# Side-chain chemistry of a minibinder against a Lar family protein

A binder for this site on the Lar family restriction alleviation protein from Providencia has to reconcile different kinds of chemistry. An exposed strand edge offers backbone hydrogen bonds, a neighbouring patch is largely nonpolar, and a helix presents two adjacent arginines, whose charged tips favour water or polar partners. The starting minibinder, 77 residues long, meets these features mainly through its third strand and third helix.

Target sequence: MTELKKCPFCGGEAELIDNRLCWYVQCKNDDCSCTVIGERVEEPQSEAESDAIDWDSVRQTAIAAWNRRASSE

Starting binder sequence: MNVEAKVIPEEEDIVKVTVIVDGEEDSLNILVTPEQNKKLPSPEEVKEVAKALIEEYGYSIAEAQLVAFYKVLKARS

Predicted complex (target, then binder):
């Protein structure tokens, strides 16, 4: 499992959410709910196009964007 | 230190926030509600908070970008 750093706003836990054409990371605290969205891909027109997309890479863009904002101290 | 900001709605529920410090910039797509998208923080508000976070609290540009935007956004909510 990819590690998500603590929320830079409230210090709470975050979760990674599949949003079909992209992923986003959201703080679990209802009072906070800071949300960063990763790279979006064009909607595939077939299973073959969908299978050609590196979904792990797409997912990693959201994780990296979040972790860069939640880095260290 | 010179801080600038941009706040650009990309979709009904996505806003692109940019913070630029001495010519170095970083951009981030943030998910908002359509209601929040109608009353977004101004670049002036975001840059003031971001500068304070960096100068006073030692935030990185990336941290200040997200935190500054949400501090102003939540104050408007």
């Amino acid at each position: 499992m990819t590690e998500l750093k603590k929320c830079p706003f409230c210090g709470g836990e975050a979760e990674l959410i599949d949003n079909r054409l992209c992923w986003y990371v959201q703080c679990k605290n209802d009072d906070c709910s800071c949300t960063v969205i990763g790279e979006r891909v064009e909607e595939p027109q077939s299973e073959a196009e969908s299978d050609a997309i590196d979904w792990d890479s797409v997912r990693q863009t959201a994780i990296a964007a979040w972790n860069r904002r939640a880095s260290s101290e | 230190m010179n801080v600038e900001a941009k706040v650009i709605p990309e979709e009904e529920d996505i806003v692109k926030v940019t913070v630029i410090v001495d010519g170095e910039e970083d951009s981030l797509n943030i998910l908002v509600t359509p209601e929040q998208n109608k009353k977004l923080p101004s670049p002036e508000e975001v840059k003031e908070v971001a500068k304070a976070l960096i100068e006073e609290y030692g935030y990185s540009i990336a941290e200040a970008q997200l935190v500054a935007f949400y501090k102003v956004l939540k104050a408007r909510s």

All structures and outcomes described here come from computation, and none has been measured experimentally. Each candidate is made from, and compared with, the reference, which is the best design up to that point.

## L28→K, I30→V and V67→F

The candidate carrying L28→K, I30→V and V67→F underperforms severely in silico. In the reference, binder L28 rests against target V36 and R69, V67 meets target P8 and F9, and I30 only grazes the target strand. No reliable complex emerges after substitution. A lysine beside an arginine and a bulky ring at position 67 are both plausible liabilities.

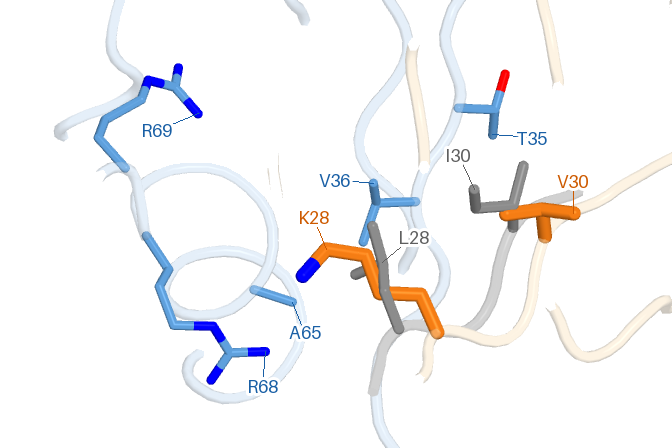
L28→K and I30→V are shown with old side chains in gray, new ones in orange, and target residues, including T35, V36 and R69, in blue. Dashes in these pictures mark polar contacts in a single prediction; the description keeps to bonds found in a majority of the models.

## L28→S, Y59→L and V67→F

With L28→S, Y59→L and V67→F, the modelled interface deteriorates sharply. The binder's placement becomes uncertain, so any explanation rests on the old contacts. Serine puts a polar group near target V36, and phenylalanine may crowd target P8 and F9. Binder Y59, in a loop, has no consistent contact to lose.

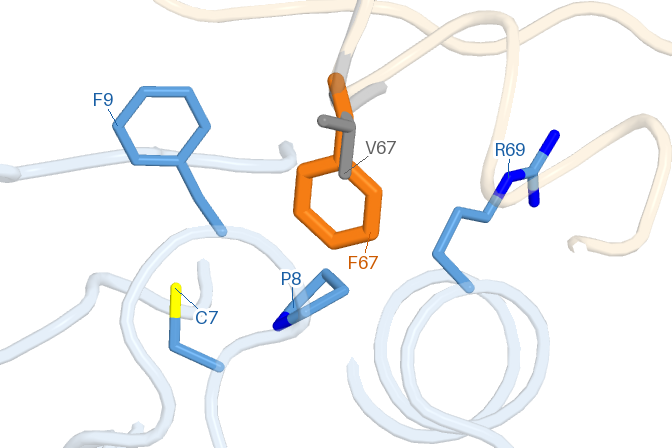
V67→F is shown near target P8 and F9, with the variant overlaid on the earlier design's pose.

## E11→N, S60→A and E63→Q

Combining E11→N, S60→A and E63→Q leaves the modelled interface essentially level, and the starting design remains the reference. Binder positions 11 and 60 give up marginal contacts with target R40 and R68, respectively. Q63 lies against target R69 as the glutamate does, suggesting that a negative charge is dispensable at this helix position.

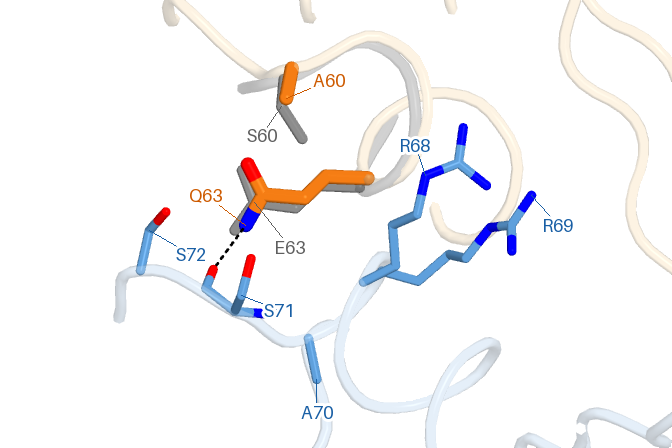
E63→Q and S60→A appear beside target R68 through S72.

## S27→A, E63→Q and L66→R

The set S27→A, E63→Q and L66→R underperforms by a wide margin in silico, and no dependable binding arrangement is found. Binder L66 ordinarily sits among target P8, V36 and R69, where arginine would bring extra length and a like charge. It is the likeliest cause, since S27 bonds to target R69 through its backbone and Q63 is tolerated in the preceding candidate.

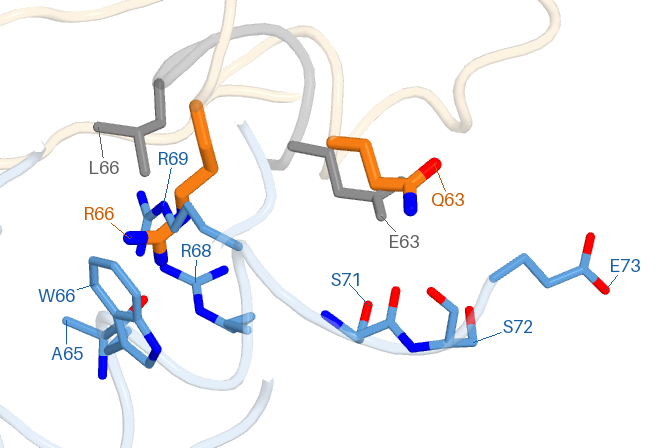
L66→R and E63→Q are superimposed on the earlier design's pose, near target A65, W66, R68 and R69.

## S27→E and L28→W

A large deterioration of the modelled interface follows S27→E and L28→W. Both lie on the binder's third strand, where S27 hydrogen-bonds to target R69 and L28 fits between that arginine and target V36. An indole may be too large for this space, although the candidate's geometry is too uncertain to confirm it.

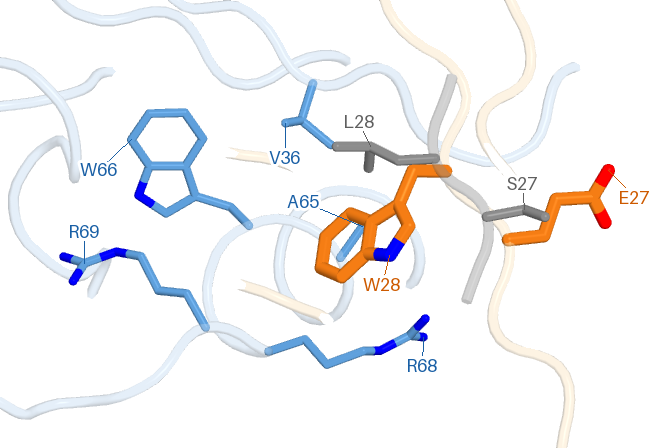
L28→W and S27→E are drawn with target V36, A65, W66, R68 and R69.

## M1→S, D26→E and Y59→K

The candidate with M1→S, D26→E and Y59→K outperforms the reference in silico and replaces it. Binder E26 keeps the salt bridges to target R68 and R69 and now also lies along R68, plausibly because of its extra methylene. Elsewhere, binder E63 reaches target P8 while K71 leaves target F9. Positions 1 and 59 make no persistent contact, but their contribution cannot be excluded.

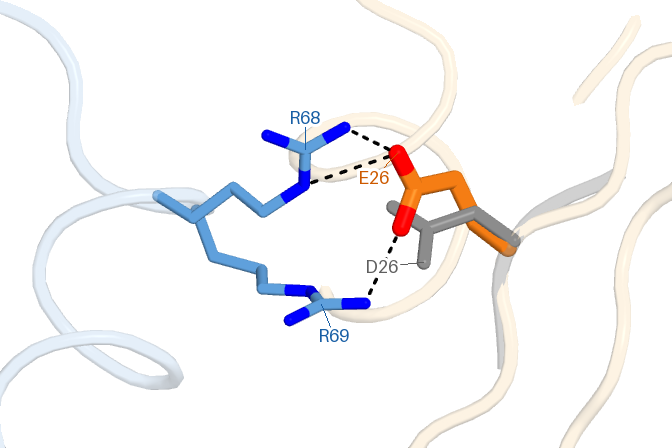
D26→E is shown with target R68 and R69.

## E11→Q and A62→R

Under E11→Q and A62→R, the modelled interface deteriorates greatly, and the binder cannot be placed with confidence. Binder A62 sits against target R68 and R69, whereas E11 has no stable partner. Exchanging a methyl group for a long cationic chain beside two arginines probably causes both crowding and repulsion.

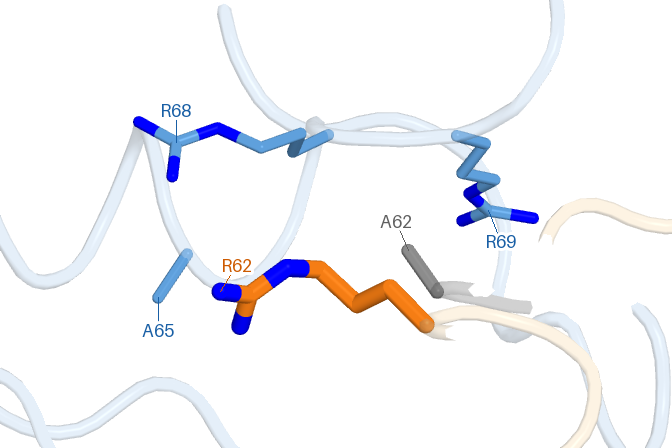
A62→R appears alongside target A65, R68 and R69.

## E11→S, E26→D and L28→A

Together, E11→S, E26→D and L28→A perform on a par with the reference in silico and are not retained. Binder D26 preserves both salt bridges but loses the packing against target R68, while A28 leaves target V36 and only brushes R69. S11 makes no lasting contact. The contacts do not explain why these losses cost so little, but a small nonpolar residue at 28 is evidently tolerable in this combination.

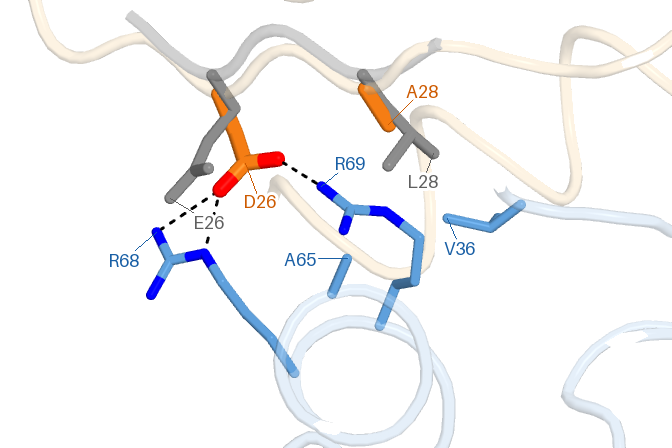
E26→D and L28→A are shown near target V36, A65, R68 and R69.

## I30→M and E63→D

The pair I30→M and E63→D underperforms in silico. Binder M30 remains peripheral, while D63 gains a salt bridge to target R69. However, binder E26, S27 and L28 lose their respective salt bridge, hydrogen bond and packing with that arginine. The aspartate may draw it away from established partners, a cost apparently not repaid by new contacts from binder L66 and K71.

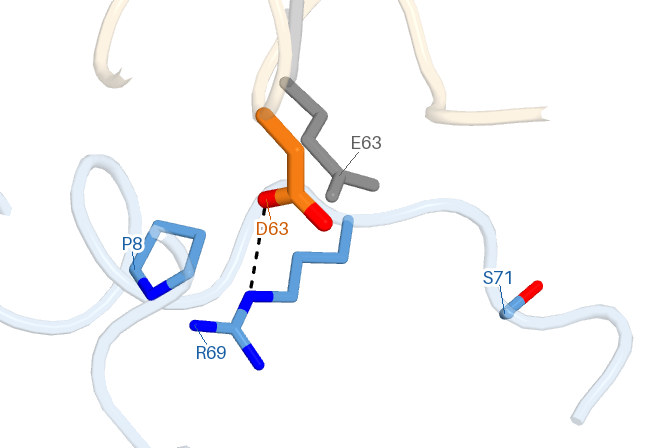
E63→D is drawn with target P8, R69 and S71.

## L28→I and A52→V

With L28→I and A52→V, the modelled interface improves, and both substitutions are carried forward. Binder I28 keeps the contacts with target V36 and R69 and adds target A65. Isoleucine has the same size as leucine but branches nearer the backbone, which suits a strand and may fit this recess better. V52, in the binder's second helix, could contribute only indirectly.

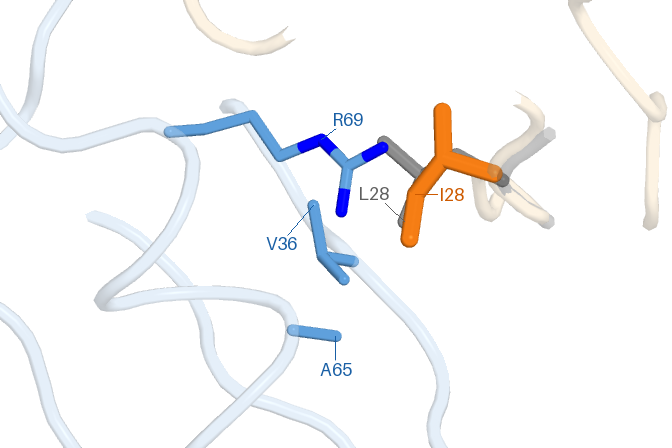
L28→I is shown among target V36, A65 and R69.

## L31→R, L66→I and K74→M

Introducing L31→R, L66→I and K74→M makes the modelled interface deteriorate markedly. Binder R31 keeps the strand pairing and adds a hydrogen bond to target Y24. M74, however, lacks the amine that bonds to the backbone of target D31 and C32, and I66 no longer reaches target R69. The binder shifts, and its E26, S27 and I28 also lose interactions with R69, so the damage is hard to assign.

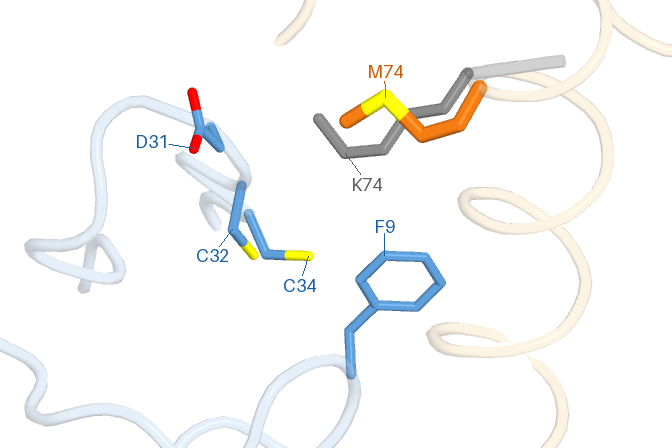
K74→M appears with target F9, D31, C32 and C34.

## I14→V, A62→L and Y70→F

The candidate bearing I14→V, A62→L and Y70→F underperforms in silico. Binder V14 and L62 retain their partners, but F70 has no hydroxyl to bond to the backbone of target T35. Also lost are the bonds from binder L31 to target T35, K74 to target C32, and E26 to target R69, although binder D13 gains a salt bridge to target R40. The hydroxyl may help keep this region aligned, but its effect is not isolated.

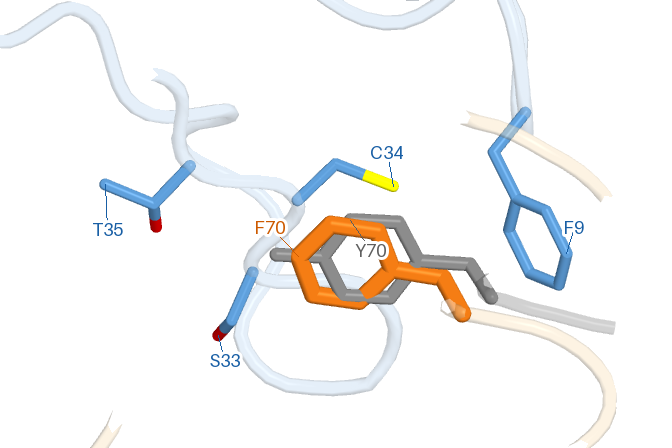
Y70→F is shown beside target F9, S33, C34 and T35.

## E63→Y, Q65→Y and V67→W

The aromatic substitutions E63→Y, Q65→Y and V67→W underperform heavily in silico, yielding no trustworthy complex. In the reference, binder E63 and V67 both touch target P8, and Q65 hydrogen-bonds to target R69. Three large rings probably overfill the space between the third helix and the target.

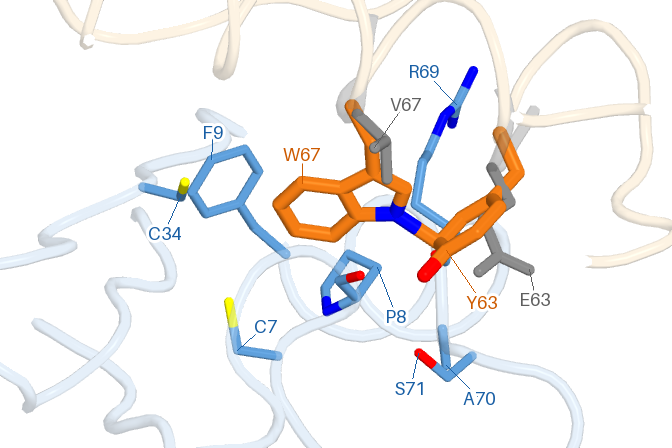
E63→Y and V67→W are laid onto the earlier design's pose near target P8, F9, R69 and S71.

## E26→K, S60→T and L66→Y

After E26→K, S60→T and L66→Y, the modelled interface deteriorates drastically, and the binder's orientation is unresolved. Lysine reverses the charge that pairs with target R68 and R69, while tyrosine enlarges a residue lodged among target P8, V36 and R69. Either could suffice. Binder S60 only skims target R68 and seems less likely to matter.

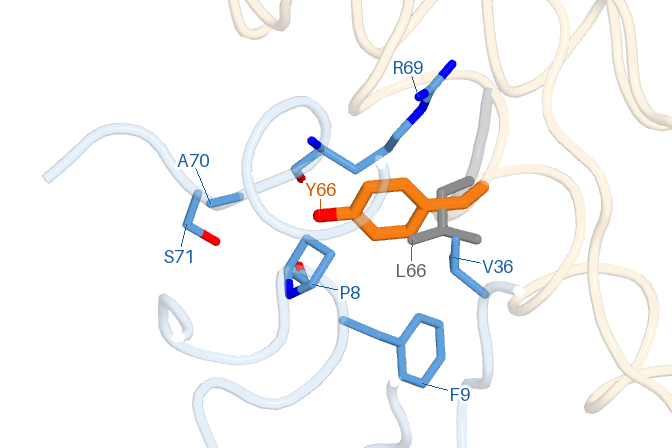
L66→Y is shown near target P8, F9, V36 and R69, with the variant placed on the earlier design's pose.

## E11→S and P43→A

The combination of E11→S and P43→A outperforms in silico and becomes the reference. Neither binder position, one in the first strand and the other in the second helix, touches the target consistently before or after. The contacts therefore offer no explanation, though an effect on the binder's own fold is possible.

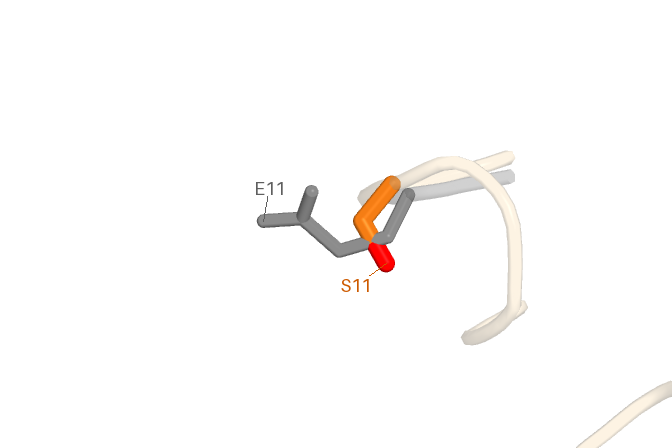
E11→S is shown with no target residue near enough to draw.

## N2→P, Y57→E and E63→H

With N2→P, Y57→E and E63→H, the modelled interface improves, and all three are kept. Binder H63 trades the glutamate's hydrogen bond to target S71 for one to the backbone of target R69, while resting against target P8 and S71. A compact ring that also hydrogen-bonds seems suited to this spot. P2 and E57 lack regular target contacts but may share the credit.

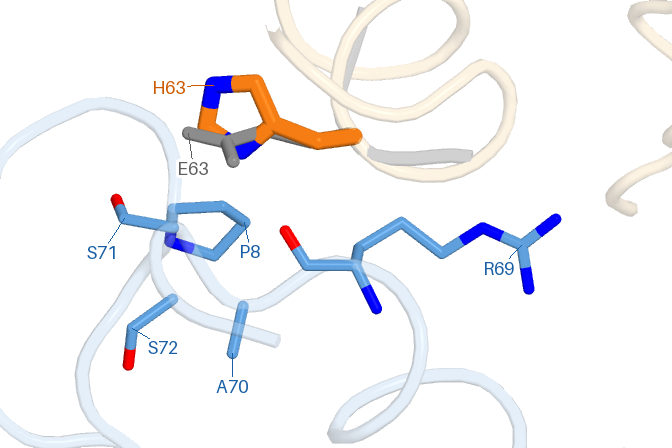
E63→H is drawn with target P8 and R69 through S72.

## V67→Y, Y70→F and K71→W

The candidate with V67→Y, Y70→F and K71→W underperforms substantially in silico. All three rings touch target F9, but so do the residues they replace. Meanwhile, binder position 67 loses target P8, position 70 loses its hydrogen bond to target T35, and L31 parts from target I37. Added aromatic surface appears to be a poor exchange for the original fit.

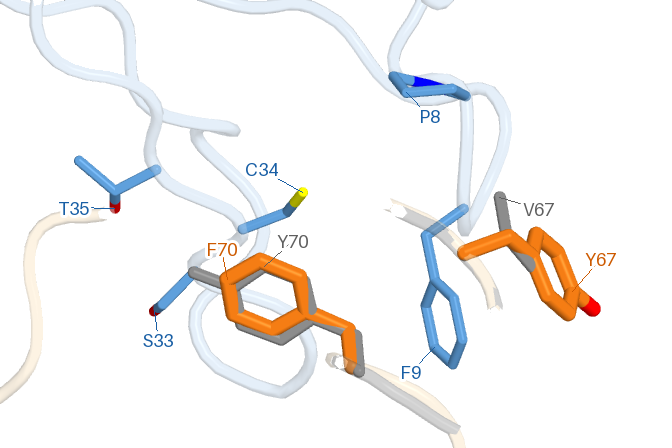
Y70→F and V67→Y appear near target P8, F9, C34 and T35.

## I8→T and I28→L

On introducing I8→T and I28→L, the modelled interface deteriorates steeply. Leucine gives up the contact with target A65, and binder A62 loses its backbone hydrogen bond to target R69. This agrees with the earlier gain on introducing isoleucine, although T8, which has no stable target contact, could also disturb the binder's sheet.

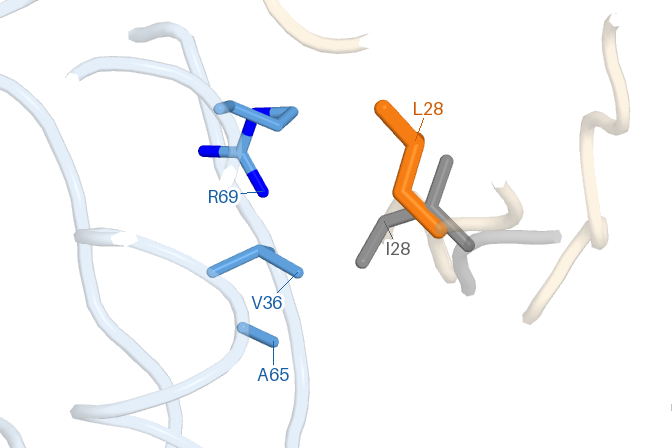
I28→L is shown with target V36, A65 and R69.

## The resulting design and what the predictions favor

The best design is the candidate that introduces N2→P, Y57→E and E63→H. It also inherits M1→S, E11→S, D26→E, L28→I, P43→A, A52→V and Y59→K. It far outperforms the starting design in silico, and its interface is predicted with confidence.

Final binder sequence: SPVEAKVIPESEDIVKVTVIVDGEEESINILVTPEQNKKLPSAEEVKEVAKVLIEEEGKSIAHAQLVAFYKVLKARS

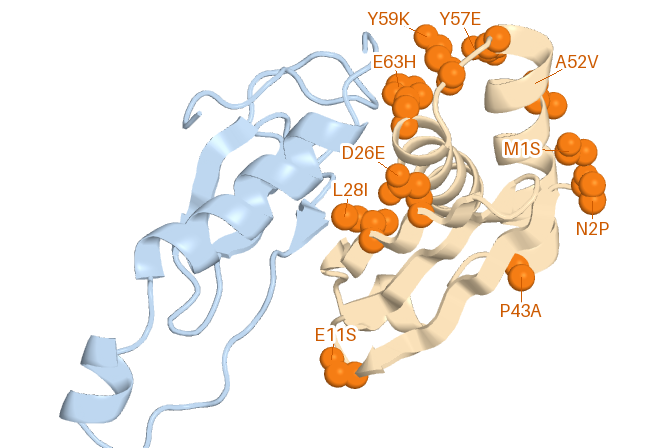
The whole final complex shows the target in pale blue and the binder in pale orange, with side chains that differ from the start as orange spheres.

Because substitutions are always tested in groups, preferences at single positions remain inferences. Along the binder's third strand, the predictions favor backbone pairing of N29 and L31 with target I37 and T35, supported by nonpolar side chains at 14 and 31. They favor an acid at 26, facing target R68 and R69, and isoleucine at 28, reaching target V36 and A65.

On the binder's third helix, they favor a small residue at 62, histidine at 63, and moderately sized aliphatic residues, L66 and V67, against the target patch around P8. Binder Q65, Y70 and K74 supply polar tips for hydrogen bonds to target R69, the T35 backbone, and the D31 and C32 backbone, respectively.

The predictions disfavor positive charge at binder positions 26, 28, 62 and 66, large aromatic rings at 28, 66 and 67, and removal of the hydrogen-bonding groups at 70 and 74. They also weigh against adding a contact to target R69 at the expense of the several it already makes with the binder.